A binder to this site must cover exposed hydrocarbon while accommodating the charged and polar groups around it. The target, a DUF982 domain-containing protein from the Rhizobium/Agrobacterium group, presents helix, strand and loop together, with aliphatic side chains lying close to acids, bases and amides that are costly to shield from water unless they receive a partner. All structures and binding effects described here are computed, and however plausible, they remain predictions.

The target has the sequence MTSDVTEANDAVWSSPVRVRVGYGFPETIRGPREALEYLNWRWPVREGTYYIKALKECAACLQRKLPLENVRETFVLASIEAKMLN

The starting design, a minibinder of 80 residues, has the sequence SLEEEIEFFREALEQLRKDQKEYEKEIRKYLKEIEEKRKKGESSEEARRKFSKTLDNLMSAGEDYRAAERRLRALEEELQ

Folding the sequences together gives this model.
């Protein structure tokens, strides 16, 4: 019996990251695809060492060039940098 | 009293902010440990578990902060 394996585009982290922009509801980011979308379209400031690193790493992860959990770590740092874990 | 409740929440917010800053320091420490173990070819599993736990704590503290802040503002408005 074969099980369905999630492709890189739909890969999810072992644990999600909850982020919030301004006074909105926290949103649950489950993996690199959602993180990249958030970094591109929902991020409050498009600058910062970890922001740039997270952009590059999410894109690389979607191309299967980087481990999934390493990218989560960088995304957390970018979120702290942008004050989105408050 | 209303004033006593206000002071309670002000102190709680201050402590939660301190907790958040400490959790952020811990996260940076554990990520450094993960990188160091990776460079040495050692297992980073323990450090990654600590990172994940600390991140959960940080996110929970943020939720608590926002809830307490809403309560404090409502109390301050009532005092007006």
């Amino acid at each position: 019996m074969t099980s369905d394996v999630t492709e890189a585009n739909d890969a999810v982290w072992s644990s999600p990251v909850r982020v919030r922009v301004g006074y909105g509801f926290p949103e649950t980011i489950r993996g690199p695809r959602e993180a990249l979308e958030y970094l591109n379209w929902r991020w409050p400031v498009r600058e910062g060492t970890y922001y740039i690193k997270a952009l590059k790493e999410c894109a690389a992860c979607l191309q299967r060039k980087l481990p999934l959990e390493n990218v989560r770590e960088t995304f957390v740092l970018a979120s702290i940098e942008a004050k989105m874990l408050n | 009293s209303l004033e006593e409740e206000i002071e309670f929440f002000r102190e709680a917010l201050e402590q939660l902010r301190k907790d958040q800053k400490e959790y952020e320091k811990e996260i940076r420490k554990y990520l450094k440990e993960i990188e160091e173990k990776r460079k040495k070819g050692e297992s980073s599993e323990e450090a990654r578990r600590k990172f994940s736990k600390t991140l959960d704590n940080l996110m929970s503290a943020g939720e608590d902060y926002r809830a307490a802040e809403r309560r404090l503002r409502a109390l301050e408005e009532e005092l007006q």

The binder meets the target with two helices. Each mutant carries one mutation in the binder and is compared with the working design, the best obtained up to that point.

Y65Q renders the binder far less potent in the prediction. Tyr65, on the second helix, has no steady contact with the target, yet with glutamine in its place the complex cannot be modelled with confidence. No lost contact explains this, though the ring may support the binder's own structure.

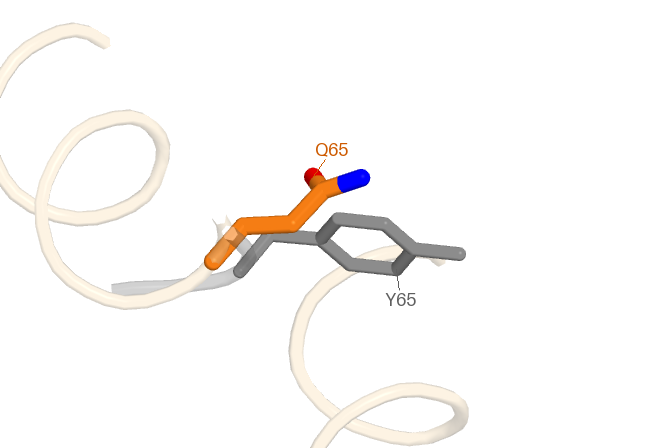
The Y65Q site, with no target residue near enough to draw; in all close-ups the old side chain is gray, the new one orange and target residues blue. These views use one predicted model apiece and draw its polar contacts as dashes; some don't hold up in repeat predictions, and the text doesn't count them.

Consider E24W, which is predicted to worsen binding greatly. Glu24, on the first helix, rests against the target's Ile80. Tryptophan might seem a natural partner for isoleucine, but the mutant finds no reliable binding mode, perhaps because a rigid ring fits poorly where a flexible acid lay.

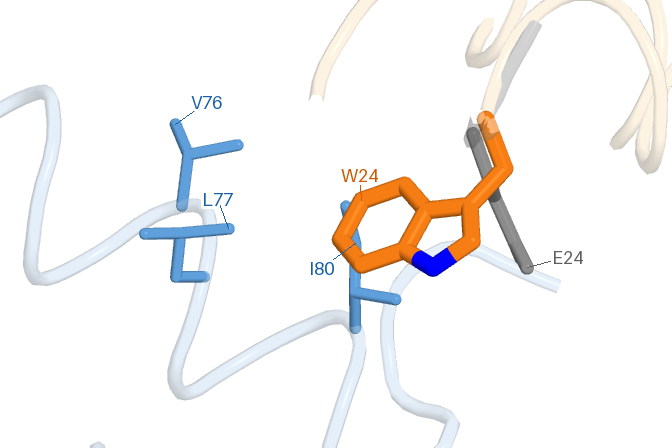
E24W overlaid on the earlier pose, beside the target's Val76, Leu77 and Ile80.

Under G62H, the computed affinity moves sharply downward. Gly62, on the second helix, only grazes the target's terminal residue, Asn86, and histidine leaves the docking uncertain. The absence of a side chain may be what lets the end of the target chain approach.

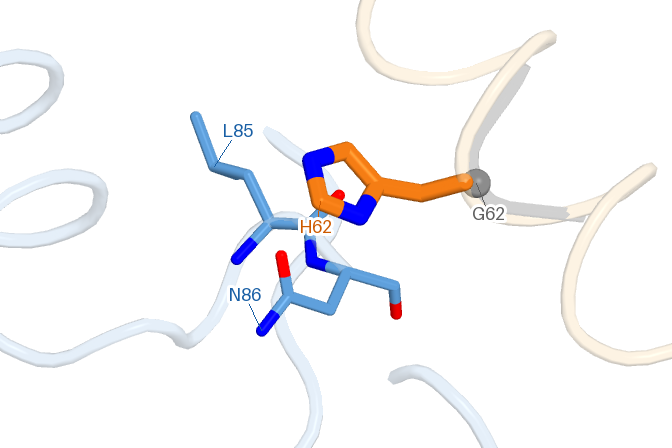
G62H overlaid on the earlier pose, beside the target's Leu85 and Asn86.

The E24H mutant is expected to bind the target much more weakly. Histidine is smaller and more polar than tryptophan, but it too gives no dependable complex in place of the glutamate lying on the target's Ile80. Both rings remove a negative charge and a flexible chain, and either loss could be responsible.

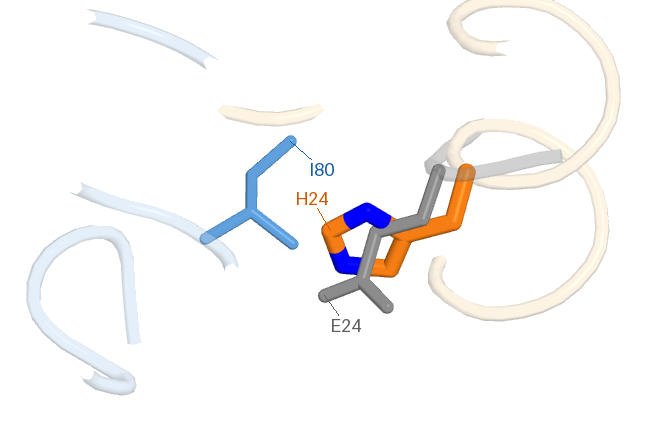
E24H overlaid on the earlier pose, beside the target's Ile80.

Against the target, I34R makes for a far worse predicted binder. Ile34, on the first helix, brushes the target's Glu73, so an arginine could in principle form a salt bridge. The mutant's placement is instead unresolved, a reminder that a nearby opposite charge does not guarantee a useful pairing.

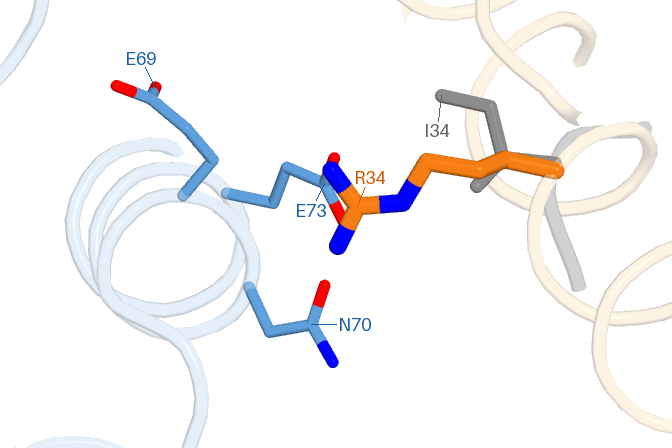
I34R overlaid on the earlier pose, beside the target's Glu69, Asn70 and Glu73.

With R28Q, the binder's modelled hold on the target loosens. Arg28, on the first helix, lightly touches the target's Tyr50, Leu77 and Ile80. The shorter, neutral glutamine may cover this hydrophobic patch less well, although the mutant's pose is too doubtful to show it.

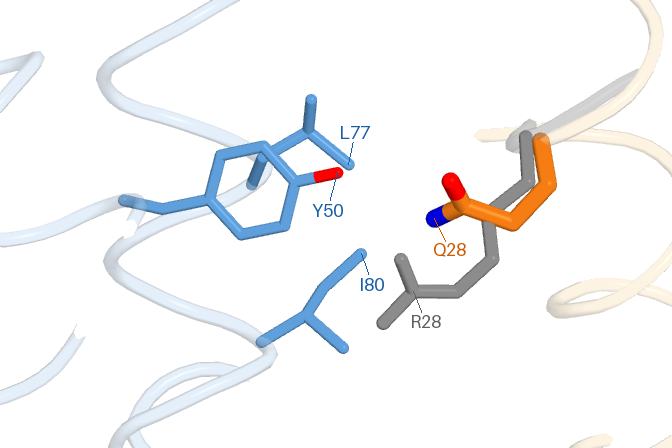
R28Q overlaid on the earlier pose, beside the target's Tyr50, Leu77 and Ile80.

E63Y lowers the binder's predicted potency. Glu63, on the second helix, has no persistent partner on the target at this stage, and tyrosine yields no trustworthy arrangement of the two chains. The contacts offer no explanation.

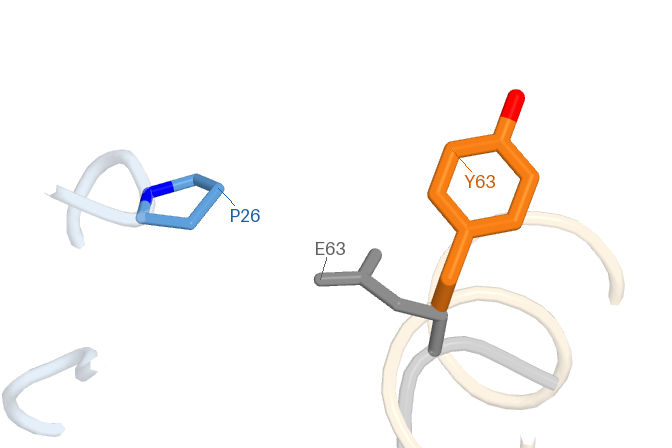
E63Y near the target's Pro26.

Consider next F51L, which is computed to weaken binding severely. Phe51, on the second helix, lies against the target's Glu73 and Val76. Leucine keeps the hydrophobic character but offers less surface, and the docking becomes uncertain. In this design the ring appears to supply packing that cannot be spared.

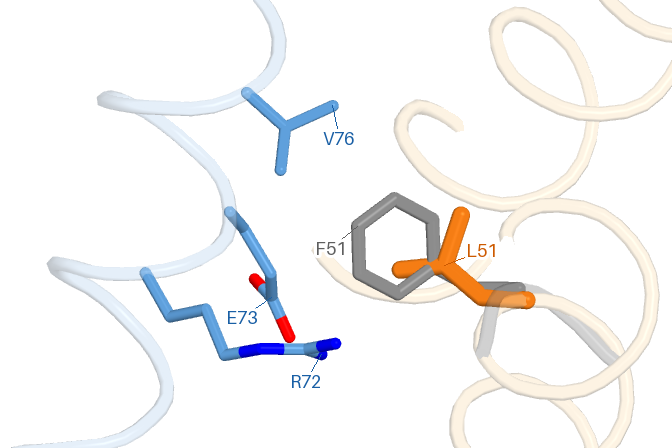
F51L overlaid on the earlier pose, beside the target's Arg72, Glu73 and Val76.

Under R38K, the predicted affinity falls. Arg38, on the first helix, donates a hydrogen bond to the target's Asn70, whereas the lysine mutant has no well-defined pose. Since the charge is preserved, the reach and hydrogen-bonding geometry of the guanidinium group probably matter.

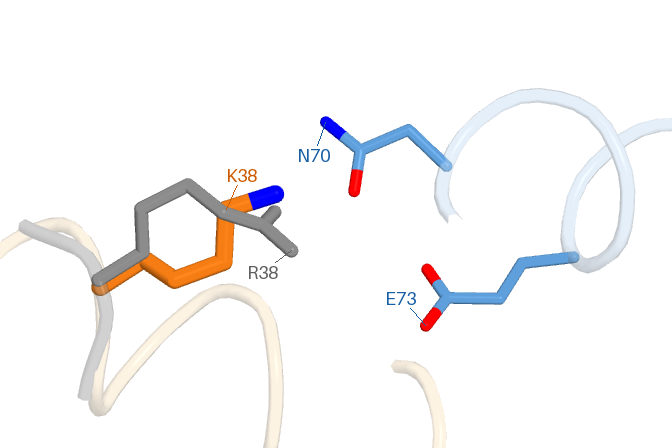
R38K near the target's Asn70 and Glu73.

The M59S mutant binds far worse in the model. Met59 extends from the second helix onto the target's Val17 and Arg18, and with serine no credible complex emerges. A short hydroxyl side chain presumably cannot replace the long nonpolar one that reaches this strand region.

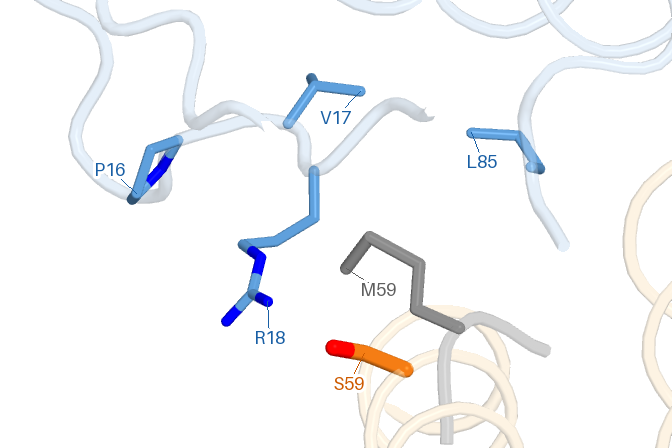
M59S near the target's Pro16, Val17, Arg18 and Leu85.

R17N makes for a poorer predicted binder. Arg17, on the first helix, has only a glancing contact with the target's Asn86, and asparagine leaves the binding mode in doubt. So faint a contact explains little, though asparagine is also generally less favorable in a helix.

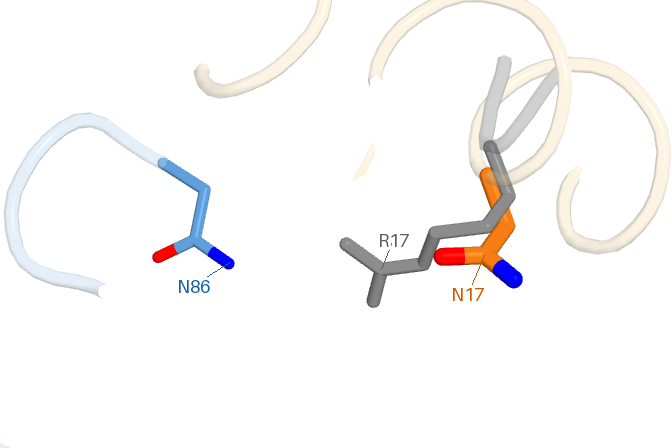
R17N near the target's Asn86.

With L31I, the predicted hold on the target tightens. Leu31, on the first helix, packs against the target's Glu73 and Leu77, and isoleucine keeps the same partners. The contacts therefore do not account for the gain, which may reflect a closer fit of the β-branched side chain. This mutant replaces the starting sequence as the working design.

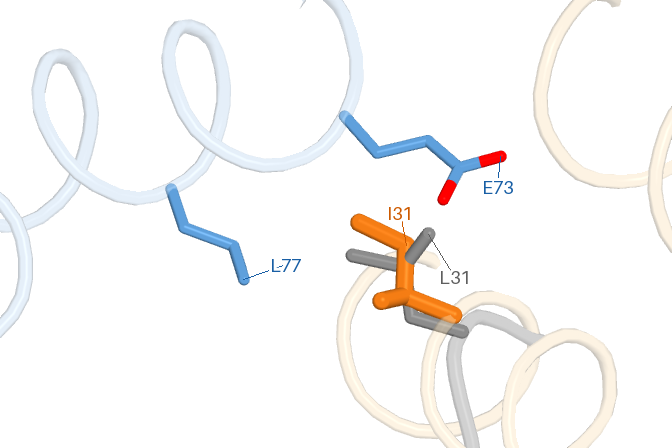
L31I near the target's Glu73 and Leu77.

E35R renders the binder more potent, as modelled. Glu35, on the first helix, merely skims the target's Lys53. Arginine forms a salt bridge with the target's Glu73 and a hydrogen bond to its Thr74, while the binder's Ile34 ceases to pack against Glu73. Unlike the arginine tried at position 34, this one seems well placed to serve the acid. The mutation is carried forward alongside L31I.

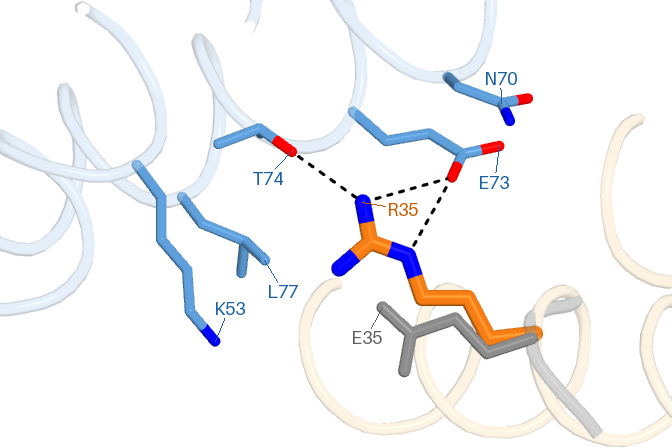
E35R near the target's Lys53, Asn70, Glu73, Thr74 and Leu77.

Consider Q20L, which is expected to worsen binding. The binder's Gln20, on the first helix, is in marginal contact with the target's Asn86, and leucine packs against it more fully. The binder also gains hydrogen bonds from Glu24 to Asn86 and from Arg35 to the backbone of the target's Asn70. These additions bring no net benefit, possibly because hydrocarbon is a poor neighbor for a polar chain end.

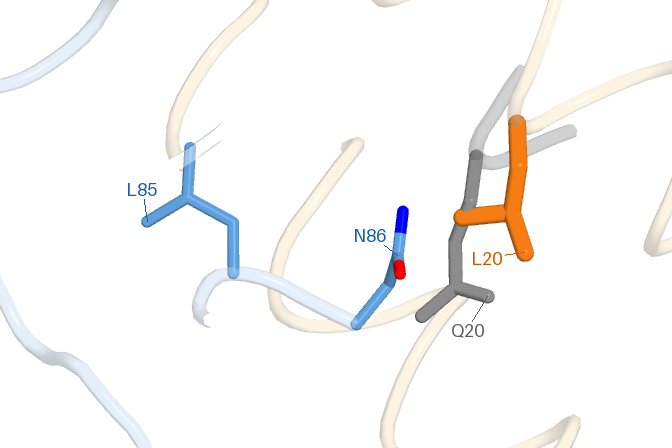
Q20L near the target's Leu85 and Asn86.

Under Q20E, the computed affinity declines. Glutamate touches the target's Asn86 as lightly as glutamine does, and the bond from the binder's Arg35 to the target's Asn70 backbone appears again. The acid may be repelled by the terminal carboxylate. Both replacements at position 20 remove an amide that can donate hydrogen bonds, which suggests a common cause.

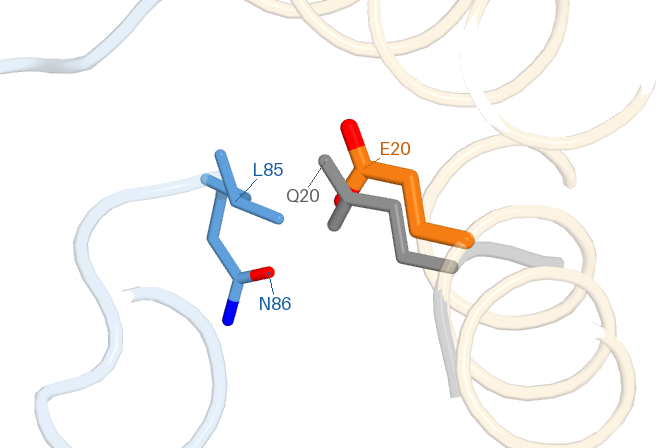
Q20E near the target's Leu85 and Asn86.

The R28H mutant is predicted to bind about as well as the working design. Histidine settles against the target's Leu77 and Ile80, which arginine only brushes, and the binder's Arg35 again reaches the target's Asn70 backbone. A positive charge thus seems dispensable at position 28 when a ring covers the patch. With no clear advantage, the mutation is not retained.

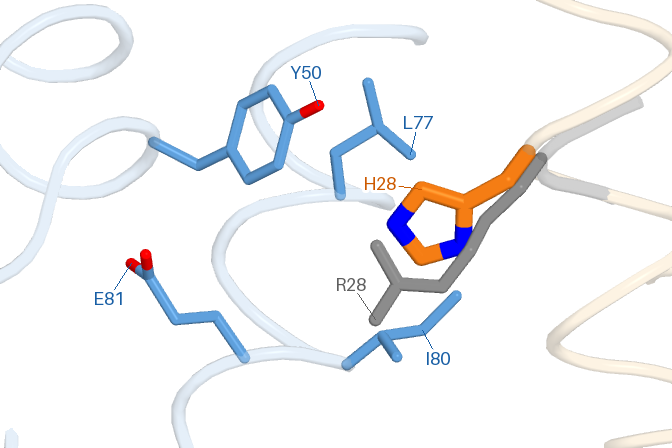
R28H near the target's Tyr50, Leu77, Ile80 and Glu81.

R28G makes for a much worse binder in the prediction. Glycine gives up the light contact with the target's Leu77 and Ile80, and the recurring Arg35 backbone bond does not compensate. Taken with the glutamine and histidine mutants, this suggests that the position needs a long or ring-bearing side chain, although glycine may also destabilize the helix.

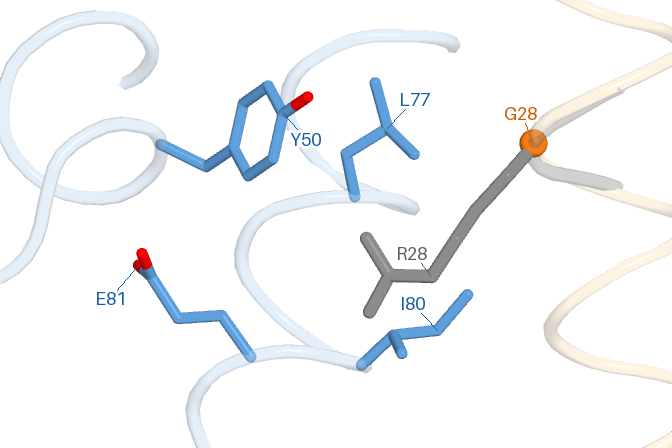
R28G near the target's Tyr50, Leu77, Ile80 and Glu81.

With F51L, now made alongside L31I and E35R, the modelled hold becomes tighter. Phe51 by this stage packs only on the target's Val76, and leucine just grazes the target's Arg72. The interface rearranges around it: the binder's Ile31 takes up Val76, its Gln20 hydrogen-bonds to Asn86 and its Glu24 forms a salt bridge with Lys83, while its Leu55 and Met59 release Val76 and Val17, respectively.

The same mutation is strongly unfavorable in the starting design. The intervening mutations may have made the ring dispensable by securing the first helix, though their separate contributions to the reversal are untested. F51L enters the working design.

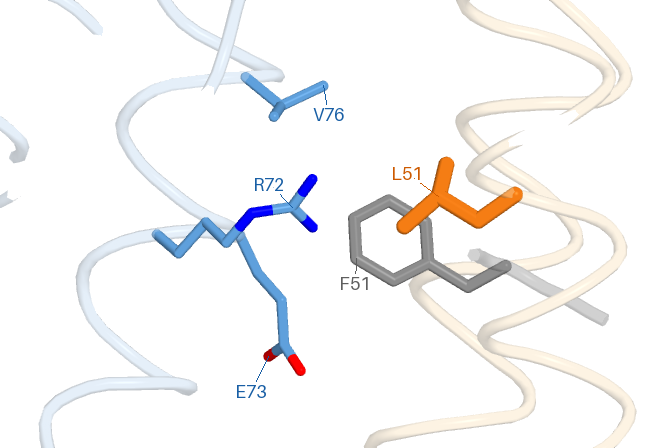
F51L near the target's Arg72, Glu73 and Val76.

S52N raises the binder's predicted potency. Ser52, on the second helix, makes no lasting contact, whereas asparagine hydrogen-bonds to the target's Ser15 and Arg72, and the binder's Leu55 returns to the target's Val76. The longer amide, both donor and acceptor, appears able to bridge a loop and a helix that serine cannot reach. The mutation is kept.

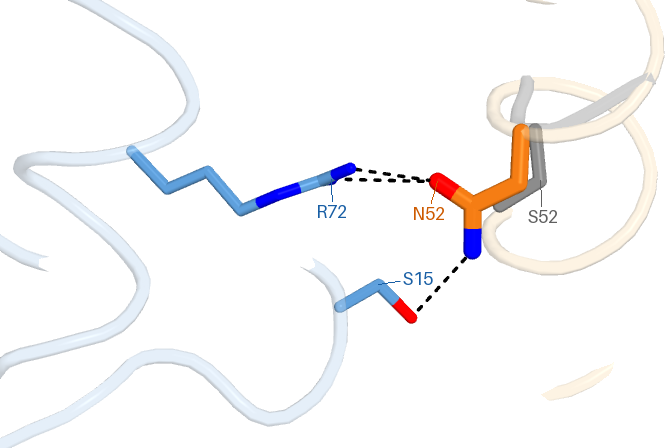
S52N near the target's Ser15 and Arg72.

The best design overall therefore combines L31I, E35R, F51L and S52N. It is predicted to bind far better than the starting design, and its interface is modelled with confidence.

Its sequence is SLEEEIEFFREALEQLRKDQKEYEKEIRKYIKEIREKRKKGESSEEARRKLNKTLDNLMSAGEDYRAAERRLRALEEELQ

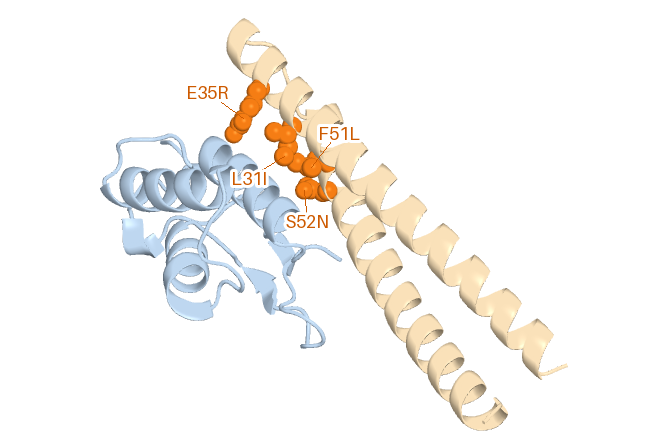
The final complex, with the target in pale blue, the binder in pale orange and side chains that differ from the start as orange spheres.

For this target, the predictions favor a nonpolar center with well-matched polar groups around it. The binder's Ile27, Ile31 and Leu55 cover the helical patch formed by the target's Val76, Leu77 and Ile80, helped by a substantial side chain, arginine or histidine, at position 28. The binder's Leu58 and Met59 extend this packing to the target's Leu85, and the long methionine also reaches Arg18, Val19 and Pro26.

At the edges, the predictions favor arginines at binder positions 35 and 38, which pair with the target's Glu73 and hydrogen-bond to Thr74 and Asn70, respectively. Amides suit position 20, facing the target's Asn86, and position 52, between its Ser15 and Arg72. The binder's acids Glu24, Asp56 and Glu63 meet the target's Lys83, Arg18 and Arg20 in turn. The binder's Arg66 bonds to the Asn86 backbone despite lying near the like charge of Arg20.

The predictions disfavor rings at binder positions 24, 62 and 63, arginine at 34, lysine at 38, leucine or glutamate at 20, and glutamine or glycine at 28. They also argue against shortening Met59, Arg17 or Tyr65, even though the last two make little or no contact. At position 51, leucine is favored over phenylalanine only in the design that already carries Ile31 and Arg35, so the choice of side chain there depends on the rest of the interface.